Designing an antibody Fv against a RelE/ParE family toxin

Target, a type II toxin-antitoxin system RelE/ParE family toxin from Embleya hyalina: MSYAVAYAPAAEVELRRLGPDPLRAFERGMGVLARDPYGHGSGPARAGYEDCRDATVADVVIRYEVSKSVLRVTVVRATPSPF

Starting Fv, numbered sequentially along each chain: VH: QVQLQESGPGLVKPSQTLSLTCTVSGGSLTSRRYAWSWIRQPPGKGLEWIGVINHKGRTYYSPSLKSRVSISWDTSKNQFSLKLSSVTPADTAVYYCARLRIEGWSVDFDYWGQGTMVTVSS VL: QSALTQPPSVSGTPGQSVTISCAGANNNVDFGDFVSWYQQLPGTAPKLMIYKNSERPSGIPDRFSGSKSGNTASLTISGLQAEDEADYYCASYDGGRRMVFGTGTKLTVL

Backbone model:
């Protein structure tokens, strides 16, 4: 079962700055994340807040929210990897 | 375990190019989530970040040194290098190489070389 | 560039707790709000003591702890021992593809 992926405006702005190849790699990685949004390579953004998570997807660092009841992942922030 | 070792001349004359190499063992330069950095410390002073080369070979430099610094690598030898041009005595420092670990929003230096002293003097 | 501000020195006696502050740390919710701490014993390379504000690498005693509130991070050393005498540096990512070190703190154990 795969979660639907949505993007907040701030995340969309940053993702539009990617070129075609980085964007395709990011989209493939989000497909993997959407199948298991609590999987390896992600973690809670703060202790005790299991559904607000950080991960790195194809050299883009994201913060996302998991809405289990509607099977949705919302990417609320995105930045290029620090380096 | 990962180990880093700096090498290069200990004495450089003013206006010349300082050139150092870091040899990495126990890990690959192209491993994801790691980048490779140079840091320096003038005698009796604090740590100063110089720059970094990431797992894809892209470089980022401290703005104060950007016009004079170049970091490169040779992945077949598992080595990365620092060149600092037009040196002055103010560039006298211990130079460290270090592994930069990137985990989500977190960035830290988890392994360091022992450091090599470089003196810039006539 | 901008350094993170640390007190130049702190001191304590064996068994005490001491705290070293690191001011000006980024509090950007998008990135760059994590601080790491390094111990530099005399004549040696720095060693990672704390990362992600409060996490200890394997092998670091739990008497070393870290916290961050707003733009100020703190390293606390409880049960102070003679071998803790060293220079301590904080560091953080500034959000602009730069790492920034603190100004450094000399810890003296009296």
């Amino acid at each position: 079962m795969s979660y639907a992926v949505a993007y907040a405006p701030a995340a969309e702005v940053e993702l539009r700055r990617l070129g075609p190849d980085p964007l395709r790699a990011f989209e493939r990685g989000m497909g993997v994340l959407a199948r298991d949004p609590y999987g390896h390579g992600s973690g809670p953004a703060r202790a005790g807040y299991e559904d607000c998570r950080d991960a790195t997807v194809a050299d883009v660092v994201i913060r996302y929210e998991v809405s289990k009841s509607v099977l949705r992942v919302t990417v609320v922030r995105a930045t290029p990897s620090p380096f | 375990q990962v180990q880093l070792q700096e090498s290069g001349p200990g004495l450089v004359k003013p206006s010349q190019t300082l050139s150092l190499t870091c040899t990495v063992s126990g890990g690959s330069l192209t491993s994801r989530r790691y980048a490779w950095s140079w840091i320096r410390q003038p005698p009796g002073k604090g740590l100063e970040w110089i720059g970094v080369i990431n797992h894809k070979g892209r470089t980022y430099y401290s703005p104060s040194l950007k016009s004079r610094v170049s970091i490169s690598w040779d992945t077949s030898k598992n080595q990365f290098s620092l060149k600092l041009s037009s040196v002055t005595p103010a560039d006298t420092a211990v130079y460290y190489c270090a592994r930069l670990r990137i985990e989500g929003w977190s960035v830290d230096f988890d392994y360091w070389g022992q450091g090599t002293m470089v003196t810039v003097s006539s | 560039q901008s350094a993170l501000t640390q007190p130049p020195s702190v001191s304590g006696t064996p068994g005490q707790s001491v705290t070293i502050s690191c001011a000006g740390a980024n509090n950007n919710v998008d990135f760059g709000d994590f601080v790491s701490w390094y111990q530099q014993l005399p004549g040696t390379a720095p060693k990672l003591m704390i990362y992600k504000n409060s996490e200890r690498p394997s092998g670091i005693p739990d008497r070393f702890s870290g916290s961050k509130s707003g733009n100020t991070a703190s390293l606390t050393i409880s049960g102070l021992q003679a071998e803790d005498e060293a220079d301590y540096y904080c560091a953080s990512y500034d959000g602009g593809r730069r790492m920034v070190f603190g100004t450094g703190t000399k810890l003296t154990v009296l």

Nothing was tested at the bench; all structures and binding outcomes were computed.

Step 1. The changes were G to H at VH position 104 (CDR-H3) and D to E at VL position 33 (CDR-L1). The glycine had grazed target T56, V61 and P82; the aspartate had no stable partner. The variant was predicted to engage the target more tightly, and became the parent sequence. H104 lay against target D54, A55 and T56, hydrogen-bonding to T56 and the G41 backbone. E33, though near acidic D54, formed a salt bridge with target R63. Both longer side chains probably reached previously unused polar partners.

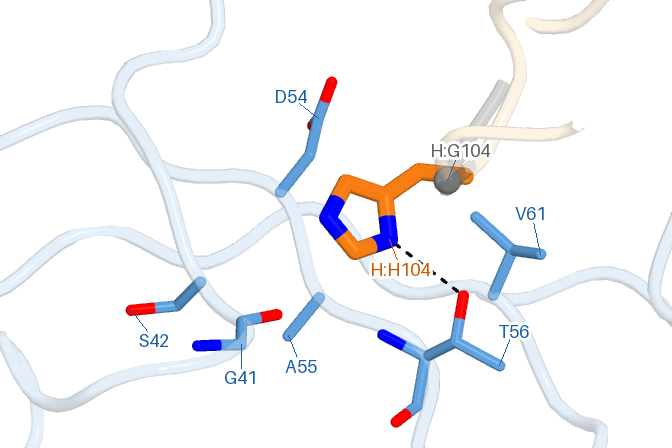
G to H at VH 104 near target G41, D54, A55 and T56, with the old side chain gray, the new orange and the target blue. Only one of the repeated predictions is pictured each time, with dashes for its possible hydrogen bonds; a bond that most other predictions lack is treated as absent in the text.

Step 2. N to H at VH 54 (CDR-H2) and L to F at VH 100 (CDR-H3) accompanied F to D at VL 31 (CDR-L1). Both VH residues had touched F83, the target's last residue; F31 lacked a stable contact. The predicted effect on binding was a large reduction. No reliable complex emerged, so crowding around F83 remained only a guess.

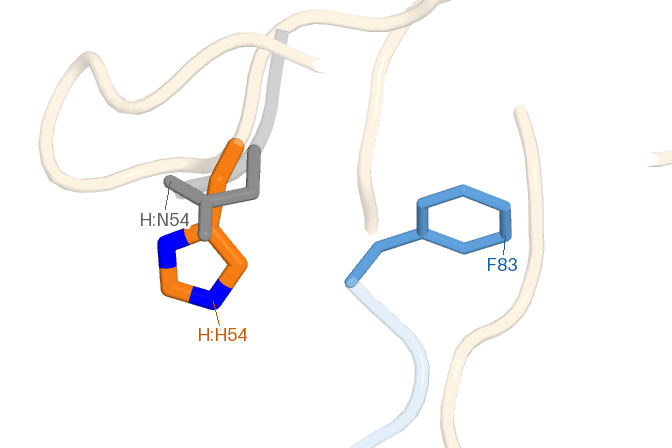
N to H at VH 54 beside target F83, overlaid on the parent's pose.

Step 3. H to Q at VH 104 joined D to Y at VL 30 (CDR-L1) and R to S at VL 98 (CDR-L3). H104 had hydrogen-bonded to target G41 and T56, D30 had paired with R77, and R98 had brushed F83. With these changes, the Fv was expected to bind worse. Q104 only skimmed target P44 and D54, Y30 met E14 and T79, and the E33 salt bridge vanished. Lost polar contacts probably outweighed the new packing.

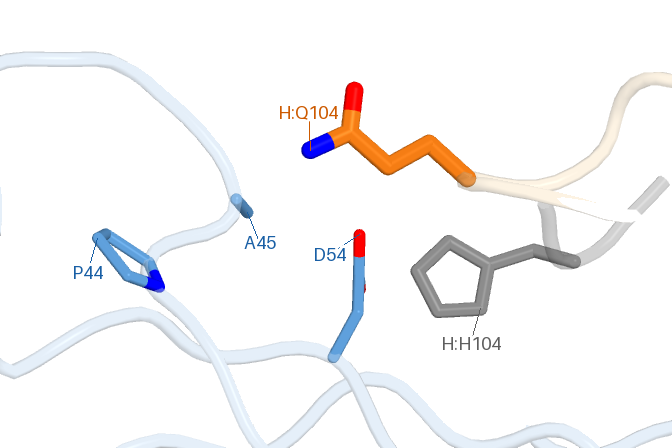
H to Q at VH 104 near target P44, A45 and D54, with the parent overlaid on the new pose.

Step 4. One change was made: V to A at VL 29 (CDR-L1), which had lightly touched target R63 and R77. The computed outcome was essentially no change, and the parent stayed. A29 still grazed R77, suggesting that the valine had contributed little.

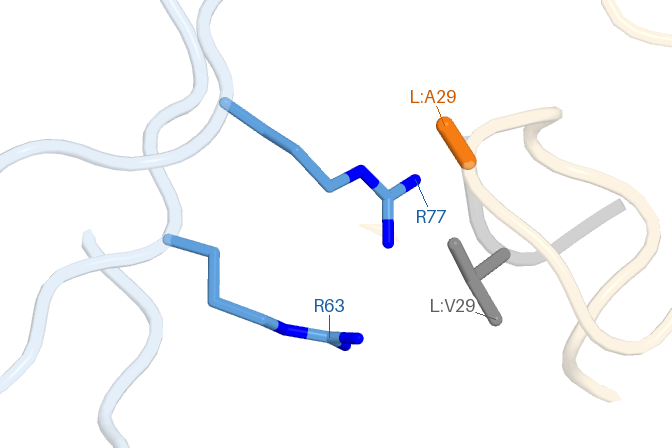
V to A at VL 29 near target R63 and R77.

Step 5. Y to F at VH 60 (CDR-H2) and I to R at VH 102 (CDR-H3) replaced two neighbors of target F83. Set against the parent sequence, the variant's predicted binding was greatly inferior. Its placement was uncertain. A charge beside the phenyl ring may have been costly, but the lost hydroxyl could not be excluded.

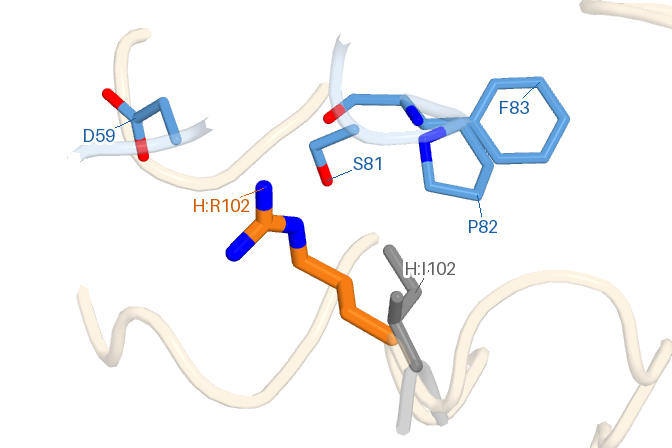
I to R at VH 102 near target P82 and F83, overlaid on the parent's pose.

Step 6. H to G at VH 104 and E to D at VL 33 reversed step 1, alongside V to I at VL 29. H104 had held target G41 and T56, E33 had paired with R63, and V29 was peripheral. The variant was predicted to engage the target less tightly than the parent. The histidine's hydrogen bonds and the salt bridge disappeared, which likely explained the decline.

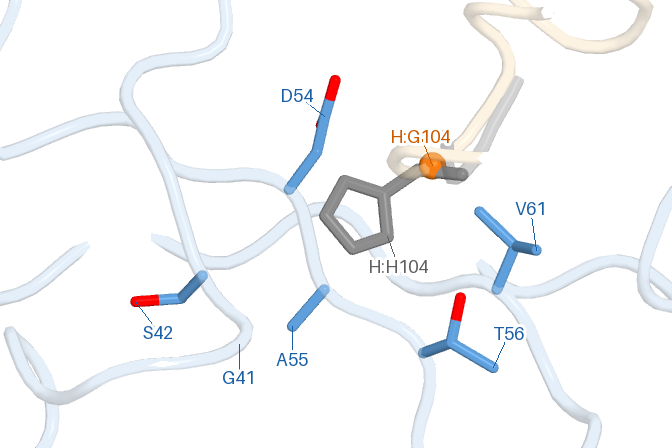
H to G at VH 104 near target G41, D54, A55 and T56.

Step 7. VL received E to R at 33, and in CDR-L3 R to Y at 97 and R to I at 98. E33 had paired with target R63, R97 had hydrogen-bonded to the P82 backbone, and R98 had brushed F83. The modelled effect was about neutral, so the parent was kept. R33 found no partner, while Y97 settled against F83. Either the lost bonds mattered little or new packing compensated.

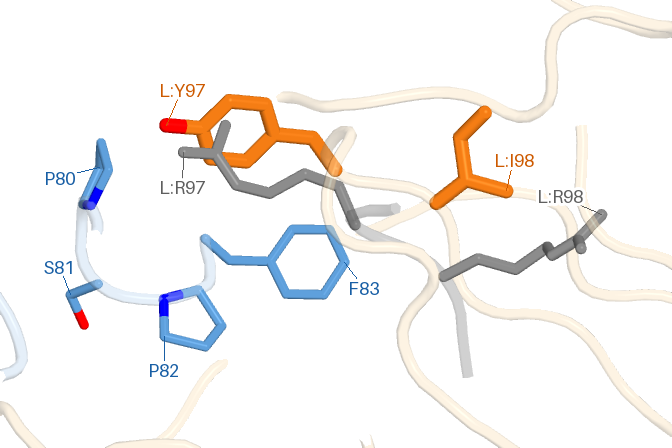
R to Y at VL 97 and R to I at VL 98 beside target P82 and F83.

Step 8. The VL changes were V to L at 29, Y to I at 93 (CDR-L3) and R to L at 97. V29 was peripheral, Y93 had covered target P82 and F83, and R97 had bonded to P82. The resulting Fv was expected to bind much worse. I93 retained only F83, and L97 touched P82 without a hydrogen bond. Since positions 29 and 97 had tolerated other changes, the missing ring at 93 was the leading suspect.

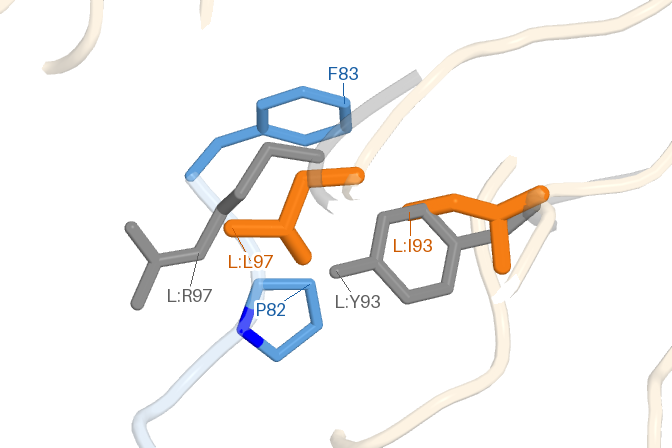
R to L at VL 97 and Y to I at VL 93 near target P82 and F83, with the parent overlaid on the new pose.

Step 9. L to E at VH 100 and V to M at VH 107 (CDR-H3) came with R to L at VL 98. L100 had contacted target F83, V107 had contacted P82, and R98 had grazed F83. The predicted outcome was a steep decline. No dependable pose was obtained, although a carboxylate would plausibly suit the nonpolar F83 ring poorly.

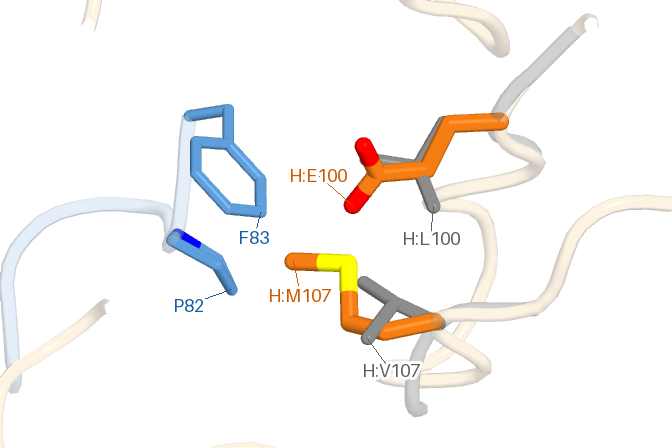
V to M at VH 107 and L to E at VH 100 near target P82 and F83, overlaid on the parent's pose.

Step 10. The changes were N to Y at VH 54, K to M at VH 56 (CDR-H2) and Y to N at VL 93. N54 had touched target F83, K56 had paired with D59, and Y93 had covered P82 and F83. Computed binding proved greatly inferior to the parent's. Y54 kept F83, but M56 lost the salt bridge and N93 scarcely reached P82. VH R32 took over target D59, apparently without offsetting these losses.

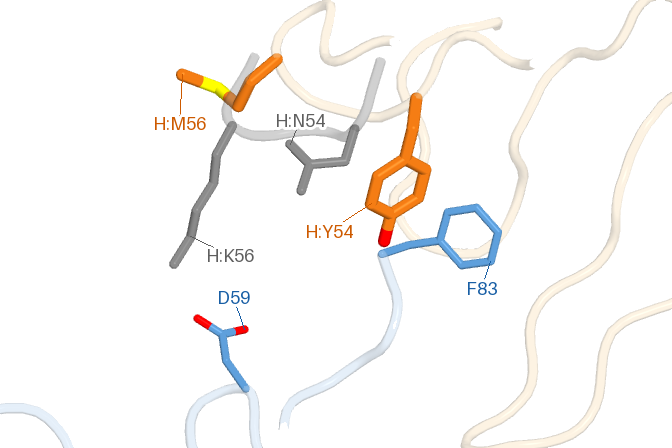
N to Y at VH 54 and K to M at VH 56 near target D59 and F83.

Step 11. S to D at VH 106 (CDR-H3) and V to Y at VH 107 joined F to Y at VL 34 (CDR-L1). S106 had no stable partner, V107 had touched target P82, and F34 had skimmed A45. This variant was predicted to engage the target more tightly and became the parent sequence. Y107 spanned P82 and F83, while Y34 hydrogen-bonded to target D54, R63 and the A45 backbone. D106 remained unengaged, so the added ring and hydroxyl were the likelier contributors.

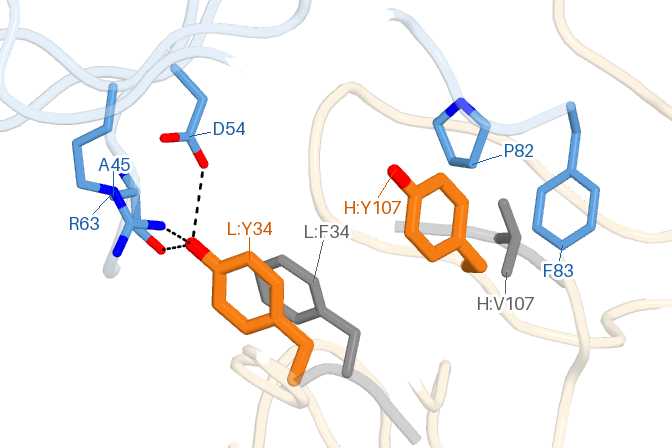
F to Y at VL 34 and V to Y at VH 107 with target A45, D54, R63, P82 and F83.

Step 12. Y to L at VH 60 was combined with K to L at VL 52 (CDR-L2). Y60 had rested against target F83, and K52 had hydrogen-bonded to the P44 backbone. The predicted effect was a large reduction. L60 still touched F83, but L52 made no stable contact and VL Y34 lost its bond to target D54. A weakened polar network or poorer ring packing could have been responsible.

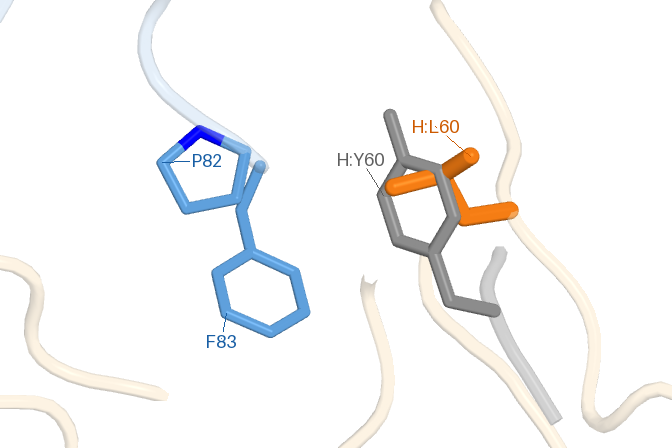
Y to L at VH 60 beside target P82 and F83.

Step 13. N to D at VH 54 accompanied Y to F at VL 93 and R to S at VL 98. All three had touched target F83, R98 only lightly, and Y93 had also met P82. So altered, the Fv was expected to bind worse. Positions 54 and 93 kept their packing, but VH K56 lost its salt bridge to target D59. The new aspartate may have competed for that lysine.

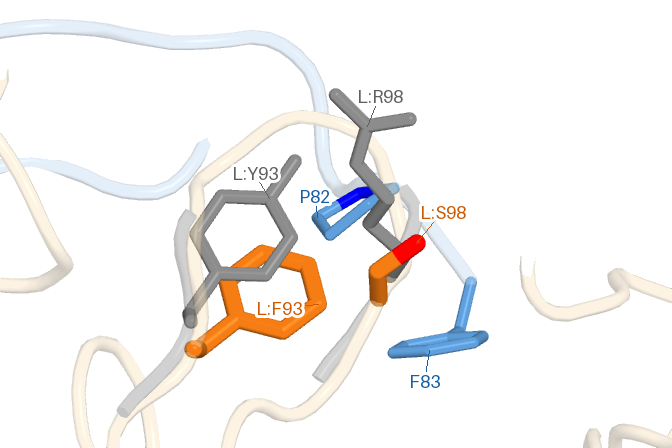
Y to F at VL 93 and R to S at VL 98 near target P82 and F83.

Step 14. The changes were W to S at VH 105 (CDR-H3) and E to K at VL 33. W105 had lain across target strand residues D54, V61, I62, R77 and T79, hydrogen-bonding to the I62 backbone; E33 had paired with R63. The computed outcome was a severe decline. S105 made only glancing contacts, neighboring H104 lost several, and K33 had none. Because step 7 had tolerated a positive charge at 33, the missing ring probably mattered most.

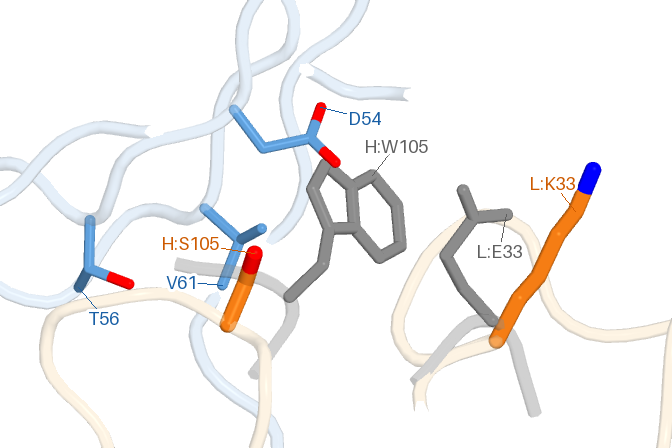
W to S at VH 105 and E to K at VL 33 near target D54, T56 and V61, with the parent overlaid on the new pose.

Step 15. W to F at VH 105 alone replaced the indole that covered those strands and bonded to target I62. Against the parent sequence, predicted binding was superior, and the change was carried forward. F105 gave up the hydrogen bond but kept the packing and added target R63. The smaller ring presumably fitted this surface better.

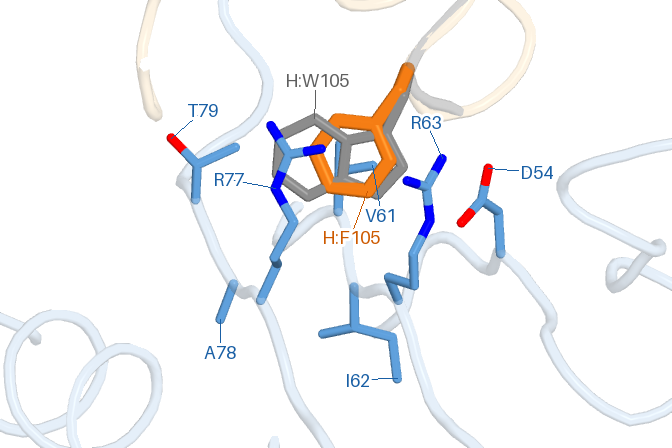
W to F at VH 105 among target D54, V61, I62, R63, R77 and T79.

Step 16. R to Q at VL 97 replaced a residue that touched target P82 and hydrogen-bonded to its backbone. The variant was predicted to engage the target about as tightly as the parent, which was retained. Q97 preserved both interactions, suggesting that the charge was dispensable.

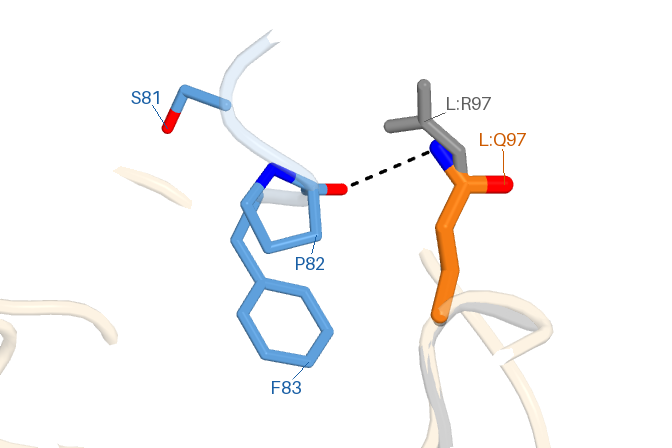
R to Q at VL 97 beside target S81, P82 and F83.

The best design, from step 15, combined VH H104, F105, D106 and Y107 with VL E33 and Y34. It had a confidently modelled interface and was predicted to bind far better than the start.

Final sequence: VH: QVQLQESGPGLVKPSQTLSLTCTVSGGSLTSRRYAWSWIRQPPGKGLEWIGVINHKGRTYYSPSLKSRVSISWDTSKNQFSLKLSSVTPADTAVYYCARLRIEHFDYDFDYWGQGTMVTVSS VL: QSALTQPPSVSGTPGQSVTISCAGANNNVDFGEYVSWYQQLPGTAPKLMIYKNSERPSGIPDRFSGSKSGNTASLTISGLQAEDEADYYCASYDGGRRMVFGTGTKLTVL

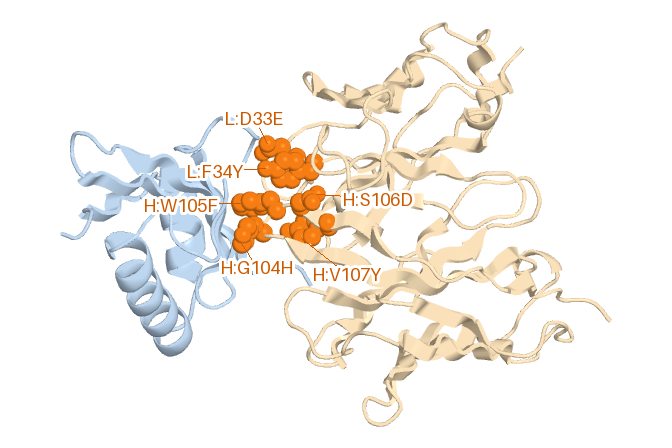
The final complex, with the target pale blue, the Fv pale orange and side chains differing from the start as orange spheres.

On the target's strands, the predictions favored an aromatic ring at VH 105, phenylalanine over tryptophan, beside a hydrogen-bonding histidine at VH 104. Around target P82 and F83, they favored tyrosines at VH 60, VH 107 and VL 93, with leucine at VH 100. Polar partners completed the interface: VL Y34 for target A45, D54 and R63, VL K52 for the P44 backbone, and VH K56 and R32 for D59. VL E33 paired with target R77 in the final model but appeared less essential, and VL 29 and 97 allowed some variation.

The predictions disfavored shrinking VH 105 to serine, replacing VH H104, removing the ring at VL 93, losing the VH K56 salt bridge, and introducing charges at VH 54, 100 or 102 beside target F83. These cautions all came from combined changes, so each remained an inference.